# Editing a nanobody against the ubiquinol-cytochrome c reductase iron-sulfur subunit

Target, the ubiquinol-cytochrome c reductase iron-sulfur subunit: MAASTTAEEPTRRDFLFVATGAMGAVATGFAVWPLISQMSPDATTRASASTDVDISNIAEGQVVTVKWRGKPVFISHRTPKEIEEAQATPESELRDPATDQSRVEKPEWLIVIGICTHLGCVPLTNDGPYAGGYFCPCHGSVYDASGRIRQGPAPYNLALPPYRFASDTKVTIG

Starting nanobody, the first reference (both chains are numbered sequentially): QVQLQESGGGLVQAGGSLRLSCAASGSISSIRLMGWYRQAPGKQREFVAISGPDSTHYAGSVKGRFTISRDNAKNTVYLQMNSLEPEDTAVYYCNVDKSGKEYWGQGTQVTVSA

The two are predicted to dock like this:
């Protein structure tokens, strides 16, 4: 076996040609980079798809309202009494049965979409006959401290948004 | 099964008073919330007042004028309506929720003349 492979050596003209092409590629890359980076998803669009909430300053018994996808979301820091009452309610007493445990990830935090399931009015927080409950003033729907429908025309519990605890002090909704 | 019977409606002049009653019968153990709603001609039914075990709540339009109360021994809820206005004219319905089901009375007419 006597295969011989000859590599051609580049000339000075070949080097200048390659060098010019390389600099042209770099220059094109610098010119194109700002245009490509402008094609990135708009930060406003990403923010509207999810939102981060600092919960470190939400006091026990306080409900904070945030906006997510144009909808109010209630974040409730529940008191021990509100948690105990919500957990003690038998499913057999509920119009739309759900345990409190199934509606929260941490007992002290209830996160619900603040849209009444009757006709879409925004319920008042910490209002109505249940401590830590909700009251829709449009037609008198009453929700308990787990956001569950207890009386009035609404057919379902307040809906749960997708969310996660990003840390002990931050919730990501969406 | 729960049956609700309203009474006490009628015709009254503006500024007058009426007291409505709603007696519950049947399987009435453990009824927690009892309430009043009303429906004026051509309008949707609207909330008036609700009585829970430890608290009461009123629609803004009747707060300070209407008082809800209960007699648990008689399984009866009352609505004391004072300072009545023509805008209070409606059929008044009693409402309870028991074991996830709603029960309504037949209604009692309240008419407030100017």
């Amino acid at each position: 076996m006597a295969a011989s492979t000859t590599a051609e050596e580049p000339t000075r003209r070949d080097f200048l040609f390659v060098a010019t092409g390389a600099m042209g590629a770099v220059a094109t890359g610098f010119a194109v980079w700002p245009l490509i980076s402008q094609m990135s998803p708009d930060a406003t669009t990403r923010a509207s798809a999810s939102t981060d909430v600092d919960i470190s300053n939400i006091a026990e018994g306080q409900v904070v309202t945030v906006k997510w996808r144009g909808k109010p979301v209630f974040i409730s820091h529940r008191t021990p009494k509100e948690i105990e009452e919500a957990q003690a309610t038998p499913e057999s007493e509920l119009r739309d049965p759900a345990t409190d445990q199934s509606r929260v990830e941490k007992p002290e935090w209830l996160i619900v979409i603040g849209i009444c399931t009757h006709l879409g009015c925004v319920p008042l927080t910490n209002d109505g006959p249940y401590a830590g409950g909700y009251f829709c003033p449009c037609h008198g729907s009453v929700y308990d401290a787990s956001g569950r429908i207890r009386q009035g025309p609404a057919p379902y519990n307040l809906a749960l948004p997708p969310y996660r605890f990003a840390s002990d002090t931050k919730v990501t909704i969406g | 099964q729960v049956q609700l019977q309203e009474s006490g409606g009628g015709l009254v002049q503006a500024g007058g008073s009426l007291r409505l009653s709603c007696a519950a019968s049947g399987s009435i153990s453990s009824i927690r919330l009892m309430g009043w709603y009303r429906q004026a001609p051509g309008k949707q039914r609207e909330f008036v007042a609700i009585s829970g075990p430890d608290s009461t709540h009123y629609a803004g339009s009747v707060k300070g004028r209407f008082t809800i109360s209960r007699d648990n021994a008689k399984n009866t809820v009352y609505l004391q309506m004072n300072s009545l206005e023509p805008e209070d004219t409606a059929v008044y319905y009693c409402n309870v929720d028991k074991s996830g089901k709603e029960y309504w009375g037949q209604g009692t007419q309240v008419t407030v003349s100017a």

All structures and binding outcomes described here were computed; none was measured.

## CDR1 and CDR3 beside Pro129 and Gln151

**Trial 1.** The edit was L33N, in the binder's CDR1. Leu33 packed against the target's Pro129, Tyr130, Arg150 and Gln151, a mostly nonpolar side chain resting on a mixed surface. Now, when it came to L33N, binding to the target was predicted to get better. Asn33 still packed on Pro129 and gained a hydrogen bond to Tyr130. The binder's neighboring Arg32 also no longer sat close to the target's like-charged Arg150. A likely reason is that asparagine could hydrogen bond to this polar surface, which leucine's side chain cannot do. L33N was carried forward into the reference.

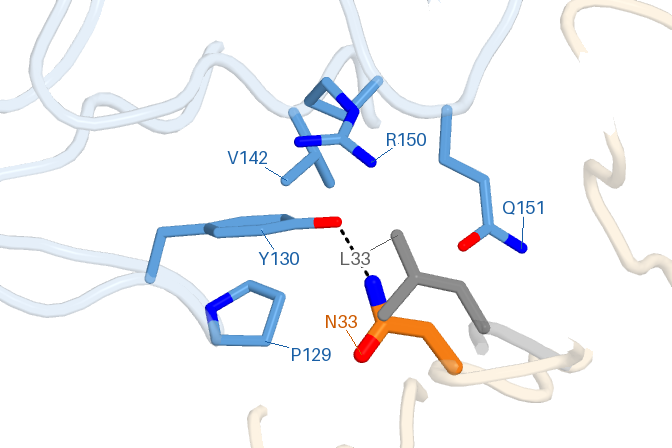
*L33N beside the target's Pro129, Tyr130, Val142, Arg150 and Gln151, with the old side chain in gray, the new one in orange and the target's residues in blue. In every panel, a dashed line is a polar contact in that particular model; a bond that most other predictions lack is treated as absent in the text.*

**Trial 2.** The edit was N95K, in CDR3. Asn95 made two hydrogen bonds to the target's Gln151, one from its backbone and one from its side chain. What happened to predicted binding with N95K was that it went down, by a large margin. The model gave no dependable placement for Lys95, so its contacts could not be read. Lysine is longer and positively charged, and it may have been a poor replacement for a compact side chain paired with neutral Gln151. The reference kept Asn95.

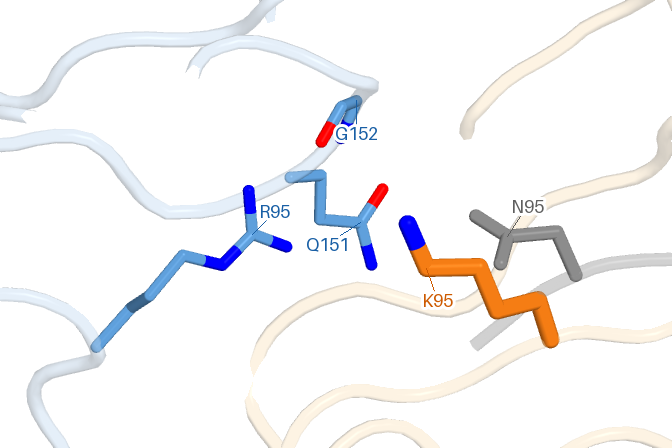
*N95K, with the target's Arg95, Gln151 and Gly152.*

## CDR2 and the contact with the target's Arg95

**Trial 3.** Two edits were made together, I50E in CDR2 and E102Y in CDR3. Ile50 packed on the target's Pro129 and Gln151, while Glu102 packed on the target's Arg95 and formed a salt bridge with it. Predicted binding affinity following I50E/E102Y turned out far lower. Neither new side chain was placed with confidence. The pair put a negative charge where a nonpolar side chain had packed and removed one that had faced an arginine. Either change could plausibly have hurt, and the trial could not separate them. The reference was unchanged.

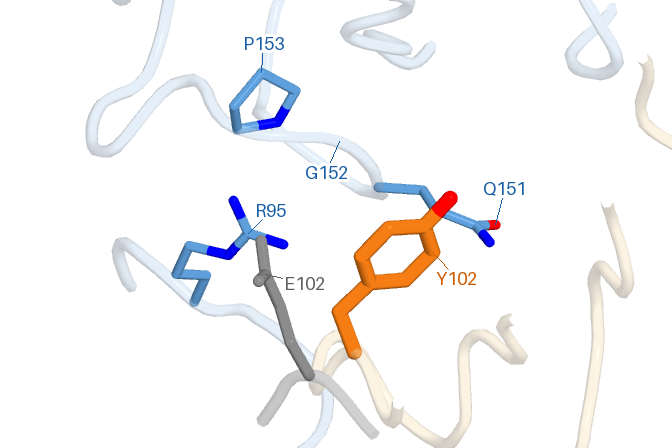
*E102Y laid onto the earlier design's pose, with the target's Arg95, Gln151, Gly152 and Pro153.*

## The outer part of CDR1

**Trial 4.** The edit was S30V. Ser30 had no steady contact with the target, so this replaced a small polar side chain with a nonpolar one at the margin of the interface. S30V / the target: predicted to be strongly unfavorable. Val30 had no reliable modelled position either, and the contacts do not explain so large a drop. Ser30 stayed in the reference.

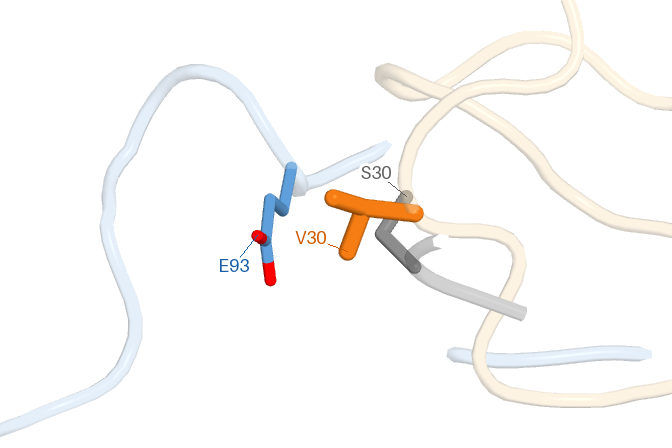
*S30V, with the target's Glu93.*

**Trial 5.** The edit was R32Y. Arg32 formed a salt bridge with the target's Glu85 and packed on its Tyr130. Now, when it came to R32Y, binding to the target was predicted to get much worse. The modelled position of Tyr32 was too uncertain to show what it touched. Tyrosine is neutral and could not have kept the salt bridge, though whether that accounts for the size of the drop is unclear. Arg32 was retained.

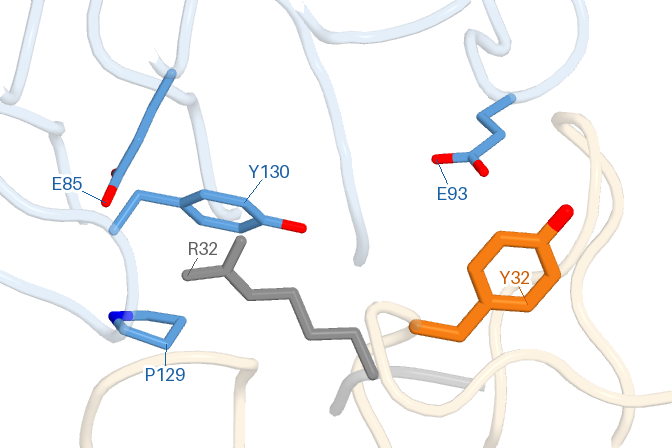
*R32Y, with the target's Glu85, Glu93, Pro129 and Tyr130.*

## CDR3 beside the target's Ser92 to Arg95

**Trial 6.** Two CDR3 edits were combined, S99K and E102L. Ser99 made only slight contact with the target's Ser92 and Glu93. Glu102 packed on the target's Arg95 and held a salt bridge with it. What happened to predicted binding with S99K/E102L was that it went down, again by a large margin. Neither replacement settled into a trustworthy position. Leucine cannot form a salt bridge with Arg95, which may have contributed, but the share due to Lys99 is unknown. Both original residues stayed.

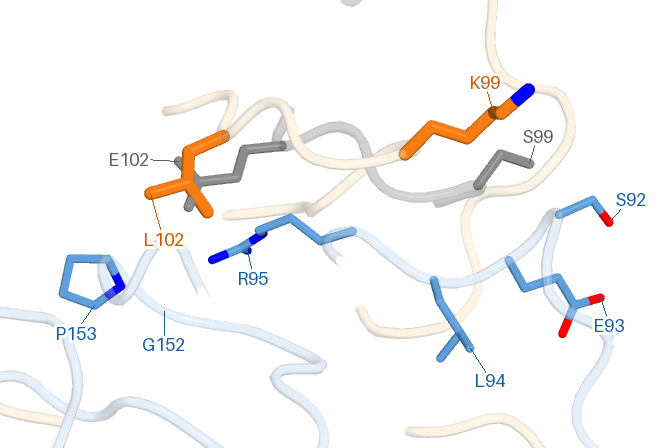
*S99K and E102L, with the target's Ser92, Glu93, Leu94, Arg95, Gly152 and Pro153.*

## CDR2 across Pro129, Phe135 and Val142

**Trial 7.** The edit was I50M. As before, Ile50 packed on the target's Pro129 and Gln151. Predicted binding affinity following I50M turned out higher. Met50 packed on the target's Val142 and Gln151, and several neighbors shifted with it. The binder's Asn33 exchanged its hydrogen bond to Tyr130 for one to Gln151, Phe47 packed on His139, and Glu102 packed on Gln151. Arg32's salt bridge with Glu85 and Gln44's hydrogen bond to His139 were both lost. Methionine is longer and more flexible than isoleucine but still nonpolar, which may have helped it pack on Val142. I50M joined L33N in the reference.

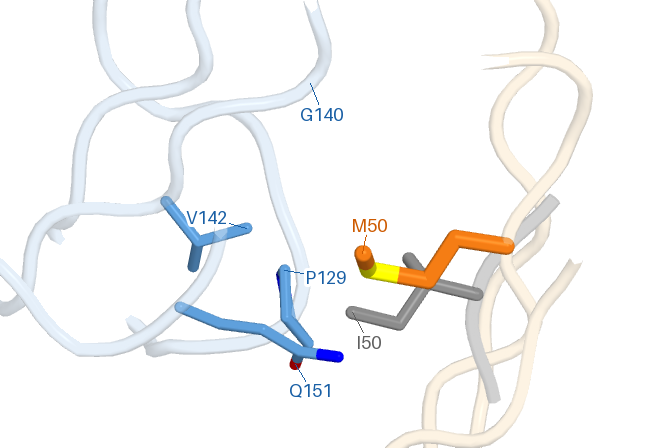
*I50M, with the target's Pro129, Gly140, Val142 and Gln151.*

**Trial 8.** The edit was S55D. Ser55 lay at the edge of CDR2, in slight contact with the target's Gly128 and Pro129. S55D / the target: predicted to be strongly unfavorable. Asp55 could not be placed reliably. Aspartate is larger than serine as well as charged, and the added size may have been hard to fit here. Ser55 remained.

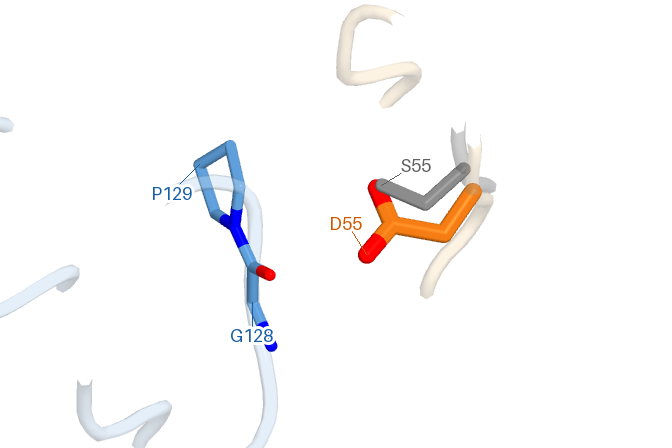
*S55D, with the target's Gly128 and Pro129.*

**Trial 9.** Two edits were paired, H57F in CDR2 and N95D in CDR3. His57 hydrogen bonded to the target's Asp127 and packed on Gly128 and Phe135, while Asn95 hydrogen bonded to Gln151. Now, when it came to H57F/N95D, binding to the target was predicted to get much worse. No firm contacts could be assigned to Phe57 or Asp95. Phenylalanine's side chain cannot replace the hydrogen bond to Asp127, a possible cost, but the effect of Asp95 was not isolated. The reference kept His57 and Asn95.

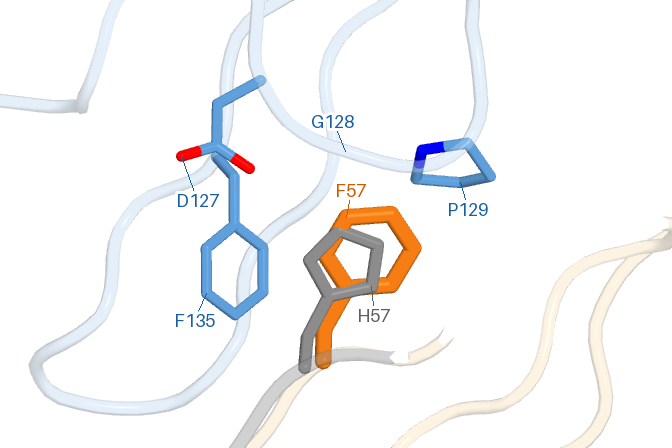
*H57F, with the target's Asp127, Gly128, Pro129 and Phe135.*

## The CDR3 turn beside Glu93

**Trial 10.** The edit was G100F. Gly100, which has no side chain beyond a hydrogen, lay in light contact with the target's Glu93. What happened to predicted binding with G100F was that it went down sharply. Phe100 had no dependable placement. The likeliest problem was bulk, since a large aromatic ring was added where there had been almost nothing. Gly100 stayed.

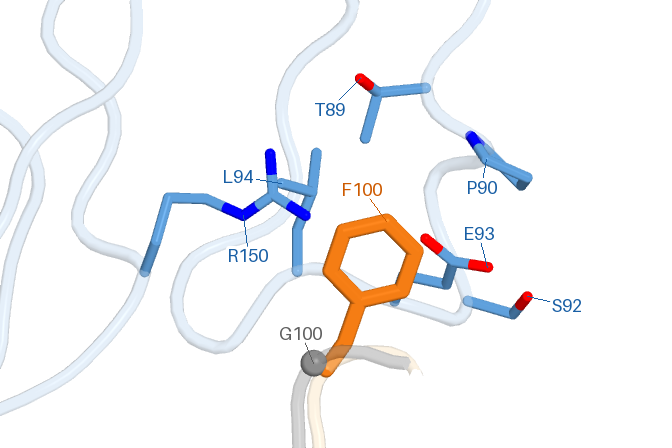
*G100F laid onto the earlier design's pose, with the target's Thr89, Pro90, Ser92, Glu93, Leu94 and Arg150.*

**Trial 11.** The edits were D97F and S99Y, both in CDR3. In the reference, Asp97 packed on the target's Gln151 and Ser99 on its Glu93. Predicted binding affinity following D97F/S99Y turned out far lower. The positions of both aromatic side chains were left unresolved. Two small polar or charged residues had been exchanged for large rings, and crowding is a reasonable suspicion, though the edits cannot be judged separately. Neither was carried forward.

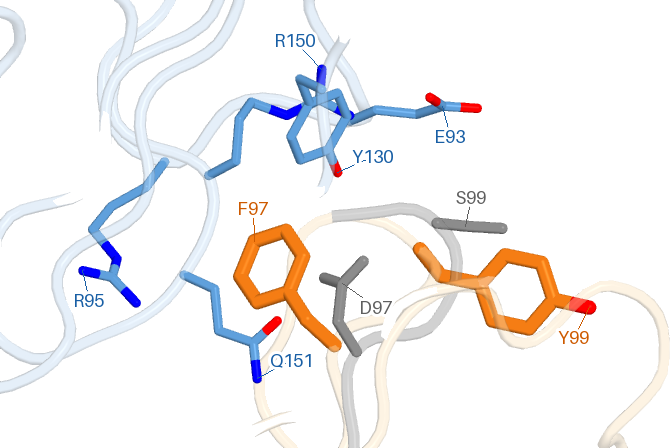
*D97F and S99Y, with the target's Glu93, Arg95, Tyr130, Arg150 and Gln151.*

**Trial 12.** The edits were R32I in CDR1 and S99M in CDR3. By this stage Arg32's side chain hydrogen bonded to the backbone of the target's Pro129 and packed on Tyr130, while Ser99 packed on Glu93. R32I/S99M / the target: predicted to be strongly unfavorable. Neither new residue had a clear modelled position. Isoleucine's side chain cannot form the hydrogen bond that arginine made, which may be part of the explanation, but Met99 may have mattered as much. Arg32 and Ser99 stayed.

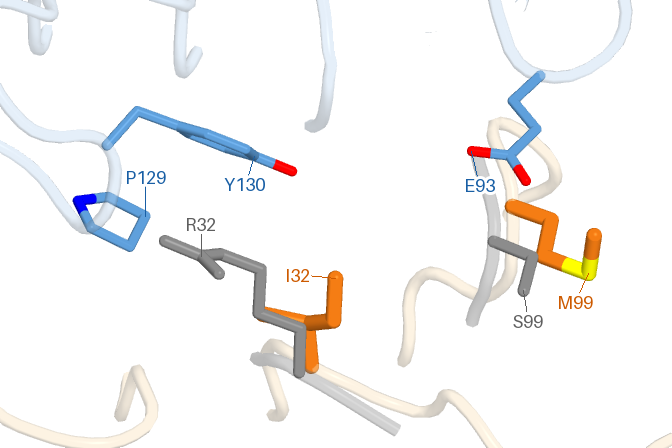
*R32I and S99M, with the target's Glu93, Pro129 and Tyr130.*

## CDR1 and CDR2 around Pro129

**Trial 13.** The edit was N33S, at the position first changed in trial 1. Asn33 packed on the target's Pro129 and hydrogen bonded to Gln151. Now, when it came to N33S, binding to the target was predicted to get much worse. Ser33 was not placed with confidence. Serine is polar too, but shorter, and may not have reached far enough to replace asparagine's contacts. Asn33 remained in the reference.

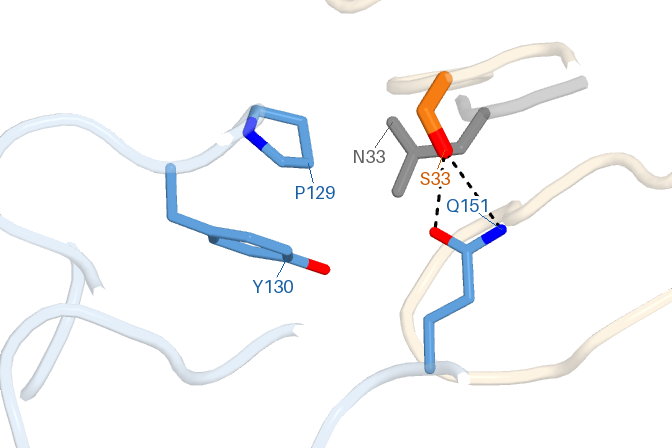
*N33S, with the target's Pro129, Tyr130 and Gln151.*

**Trial 14.** The edit was S55I, a return to the edge of CDR2. Ser55 still made only slight contact with the target's Gly128 and Pro129. What happened to predicted binding with S55I was that it went down by a large margin. Ile55 had no reliable position. Isoleucine is nonpolar while the earlier Asp55 was charged, yet both are larger than serine, so size is the simplest shared explanation. Ser55 was kept.

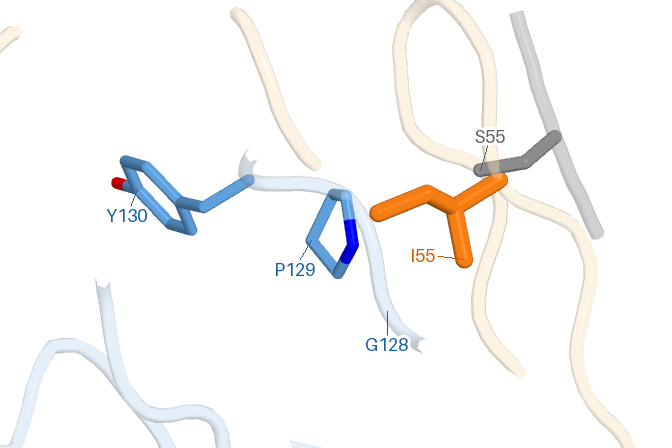
*S55I laid onto the earlier design's pose, with the target's Gly128, Pro129 and Tyr130.*

## The base of CDR1 and the acidic side of CDR3

**Trial 15.** The edits were G35P in CDR1 and D97E in CDR3. Gly35 had no steady contact with the target, and Asp97 packed on the target's Gln151. Predicted binding affinity following G35P/D97E turned out higher. Pro35 now packed on Gln151, and Glu97 formed a salt bridge with the target's Arg95. The binder's Met50 moved from Gln151 onto Phe135. Two hydrogen bonds disappeared, one from Tyr37 to the backbone of Gly140 and one from His57 to Asp127. Glutamate has the same charge as aspartate but is longer, which may have helped it reach Arg95. How much of the gain came from either edit is unknown. Both were carried forward, alongside L33N and I50M.

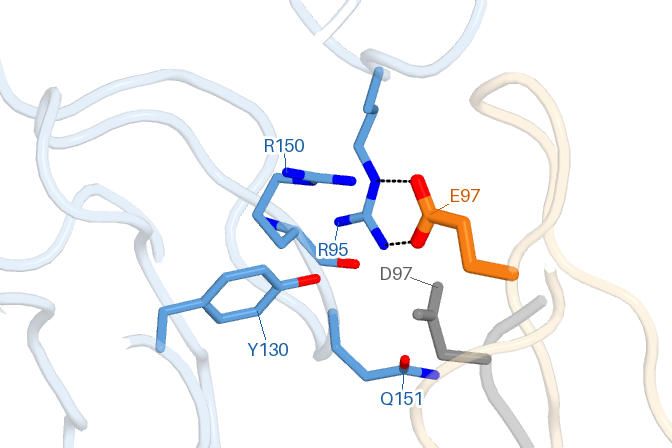
*D97E, with the target's Arg95, Tyr130, Arg150 and Gln151.*

## The outer edges of CDR2 and CDR1

**Trial 16.** The edit was P53I. Pro53 made marginal contact with the target's Pro129. P53I / the target: predicted to be strongly unfavorable. Ile53 had no steady contact with the target at all. Losing so slight a contact hardly explains a drop of this size, and the cause remains open. Pro53 stayed.

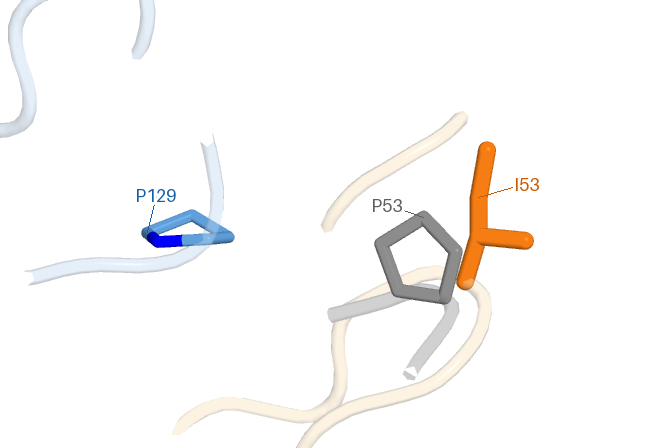
*P53I, with the target's Pro129.*

**Trial 17.** The edit was I31F. Ile31 made no steady contact with the target. Now, when it came to I31F, binding to the target was predicted to get worse, a plain drop rather than a large one. Phe31 made no steady contact either. Elsewhere, the hydrogen bond between the backbones of the binder's Gly100 and the target's Glu93 was lost. That may account for part of the decline, although the contacts do not show how the edit led to it. Ile31 was retained.

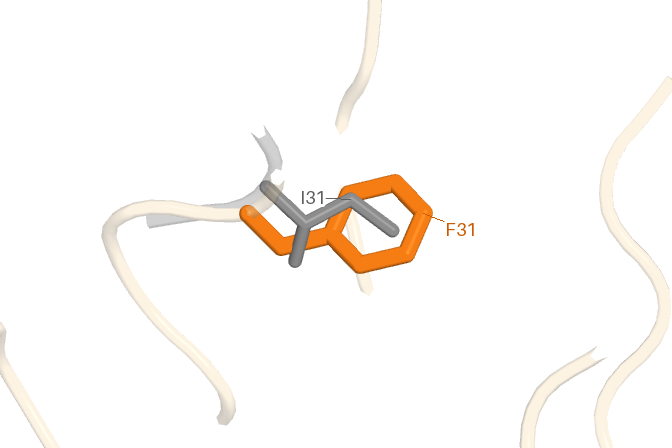
*I31F, with no target residue close enough to be drawn.*

## The Arg95 contact revisited

**Trial 18.** The edit was E102D, which kept the negative charge but shortened the side chain. Glu102 held a salt bridge with the target's Arg95. What happened to predicted binding with E102D was that it went down by a large margin. Asp102 still formed the salt bridge, but the backbone hydrogen bond between the binder's Gly100 and the target's Glu93 was lost. Charge alone was therefore not enough at this position; the shorter side chain may have disturbed the nearby turn. Glu102 stayed.

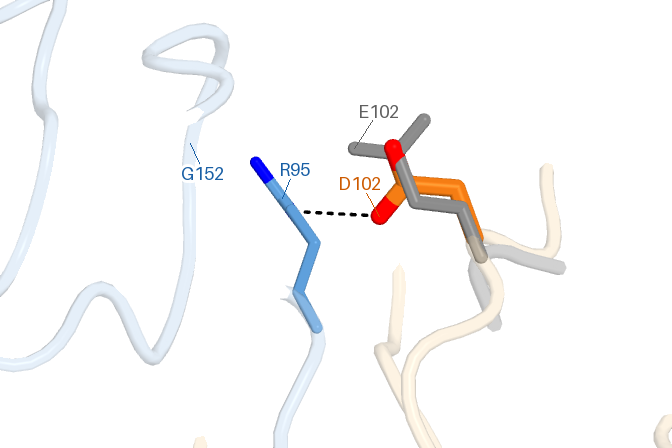
*E102D, with the target's Arg95 and Gly152.*

## The final design

The best design was the reference set in trial 15, carrying L33N, G35P, I50M and D97E. Its predicted binding was far better than that of the starting nanobody, and its modelled interface was held with moderate confidence.

Final nanobody: QVQLQESGGGLVQAGGSLRLSCAASGSISSIRNMPWYRQAPGKQREFVAMSGPDSTHYAGSVKGRFTISRDNAKNTVYLQMNSLEPEDTAVYYCNVEKSGKEYWGQGTQVTVSA

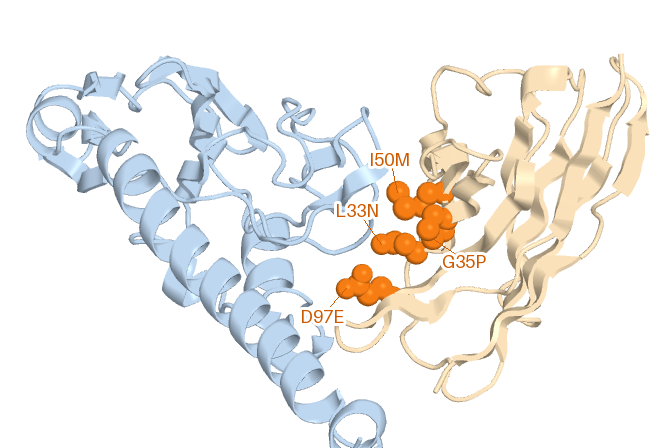
*The whole final complex, with the target in pale blue, the binder in pale orange and the side chains that differ from the start shown as orange spheres.*

## What this target wants from a binder

The predictions favor a binder that meets the target's Arg95 with negative charge. In the final model, Glu97 and Glu102 both formed salt bridges with it. Length appeared to matter as well as charge: E102D kept its salt bridge and still lost much predicted binding. The case for Glu97 is less certain, because it arrived together with Pro35.

Around Pro129, Tyr130 and Gln151, the predictions favor polar side chains of the right size. At position 33, asparagine was preferred to both the nonpolar leucine and the shorter serine. Asn95 also looked worth keeping: lysine alone was strongly disfavored, as was aspartate when paired with H57F. Arg32 is best left in place, since tyrosine alone and isoleucine in a pair both fared badly.

Position 50 calls for a flexible, nonpolar side chain. Methionine was preferred to isoleucine, and in the final model it packed on Pro129, Phe135 and Val142. Glutamate there was tested only in a losing pair. Phe47, never edited, provided further nonpolar contact with Phe135 and Gly140.

The predictions advise against bulk where the binder comes close with small residues. Ser55 did not tolerate aspartate or isoleucine, and Gly100 did not tolerate phenylalanine. Lysine, tyrosine and methionine at position 99 all appeared in losing designs, but always beside another edit, so the case for a small residue there is only suggestive.

Finally, few contacts did not mean freedom to change. Edits at Ser30, Ile31 and Pro53 all lowered predicted binding, for reasons the contacts do not make clear. The predictions favor leaving these positions alone.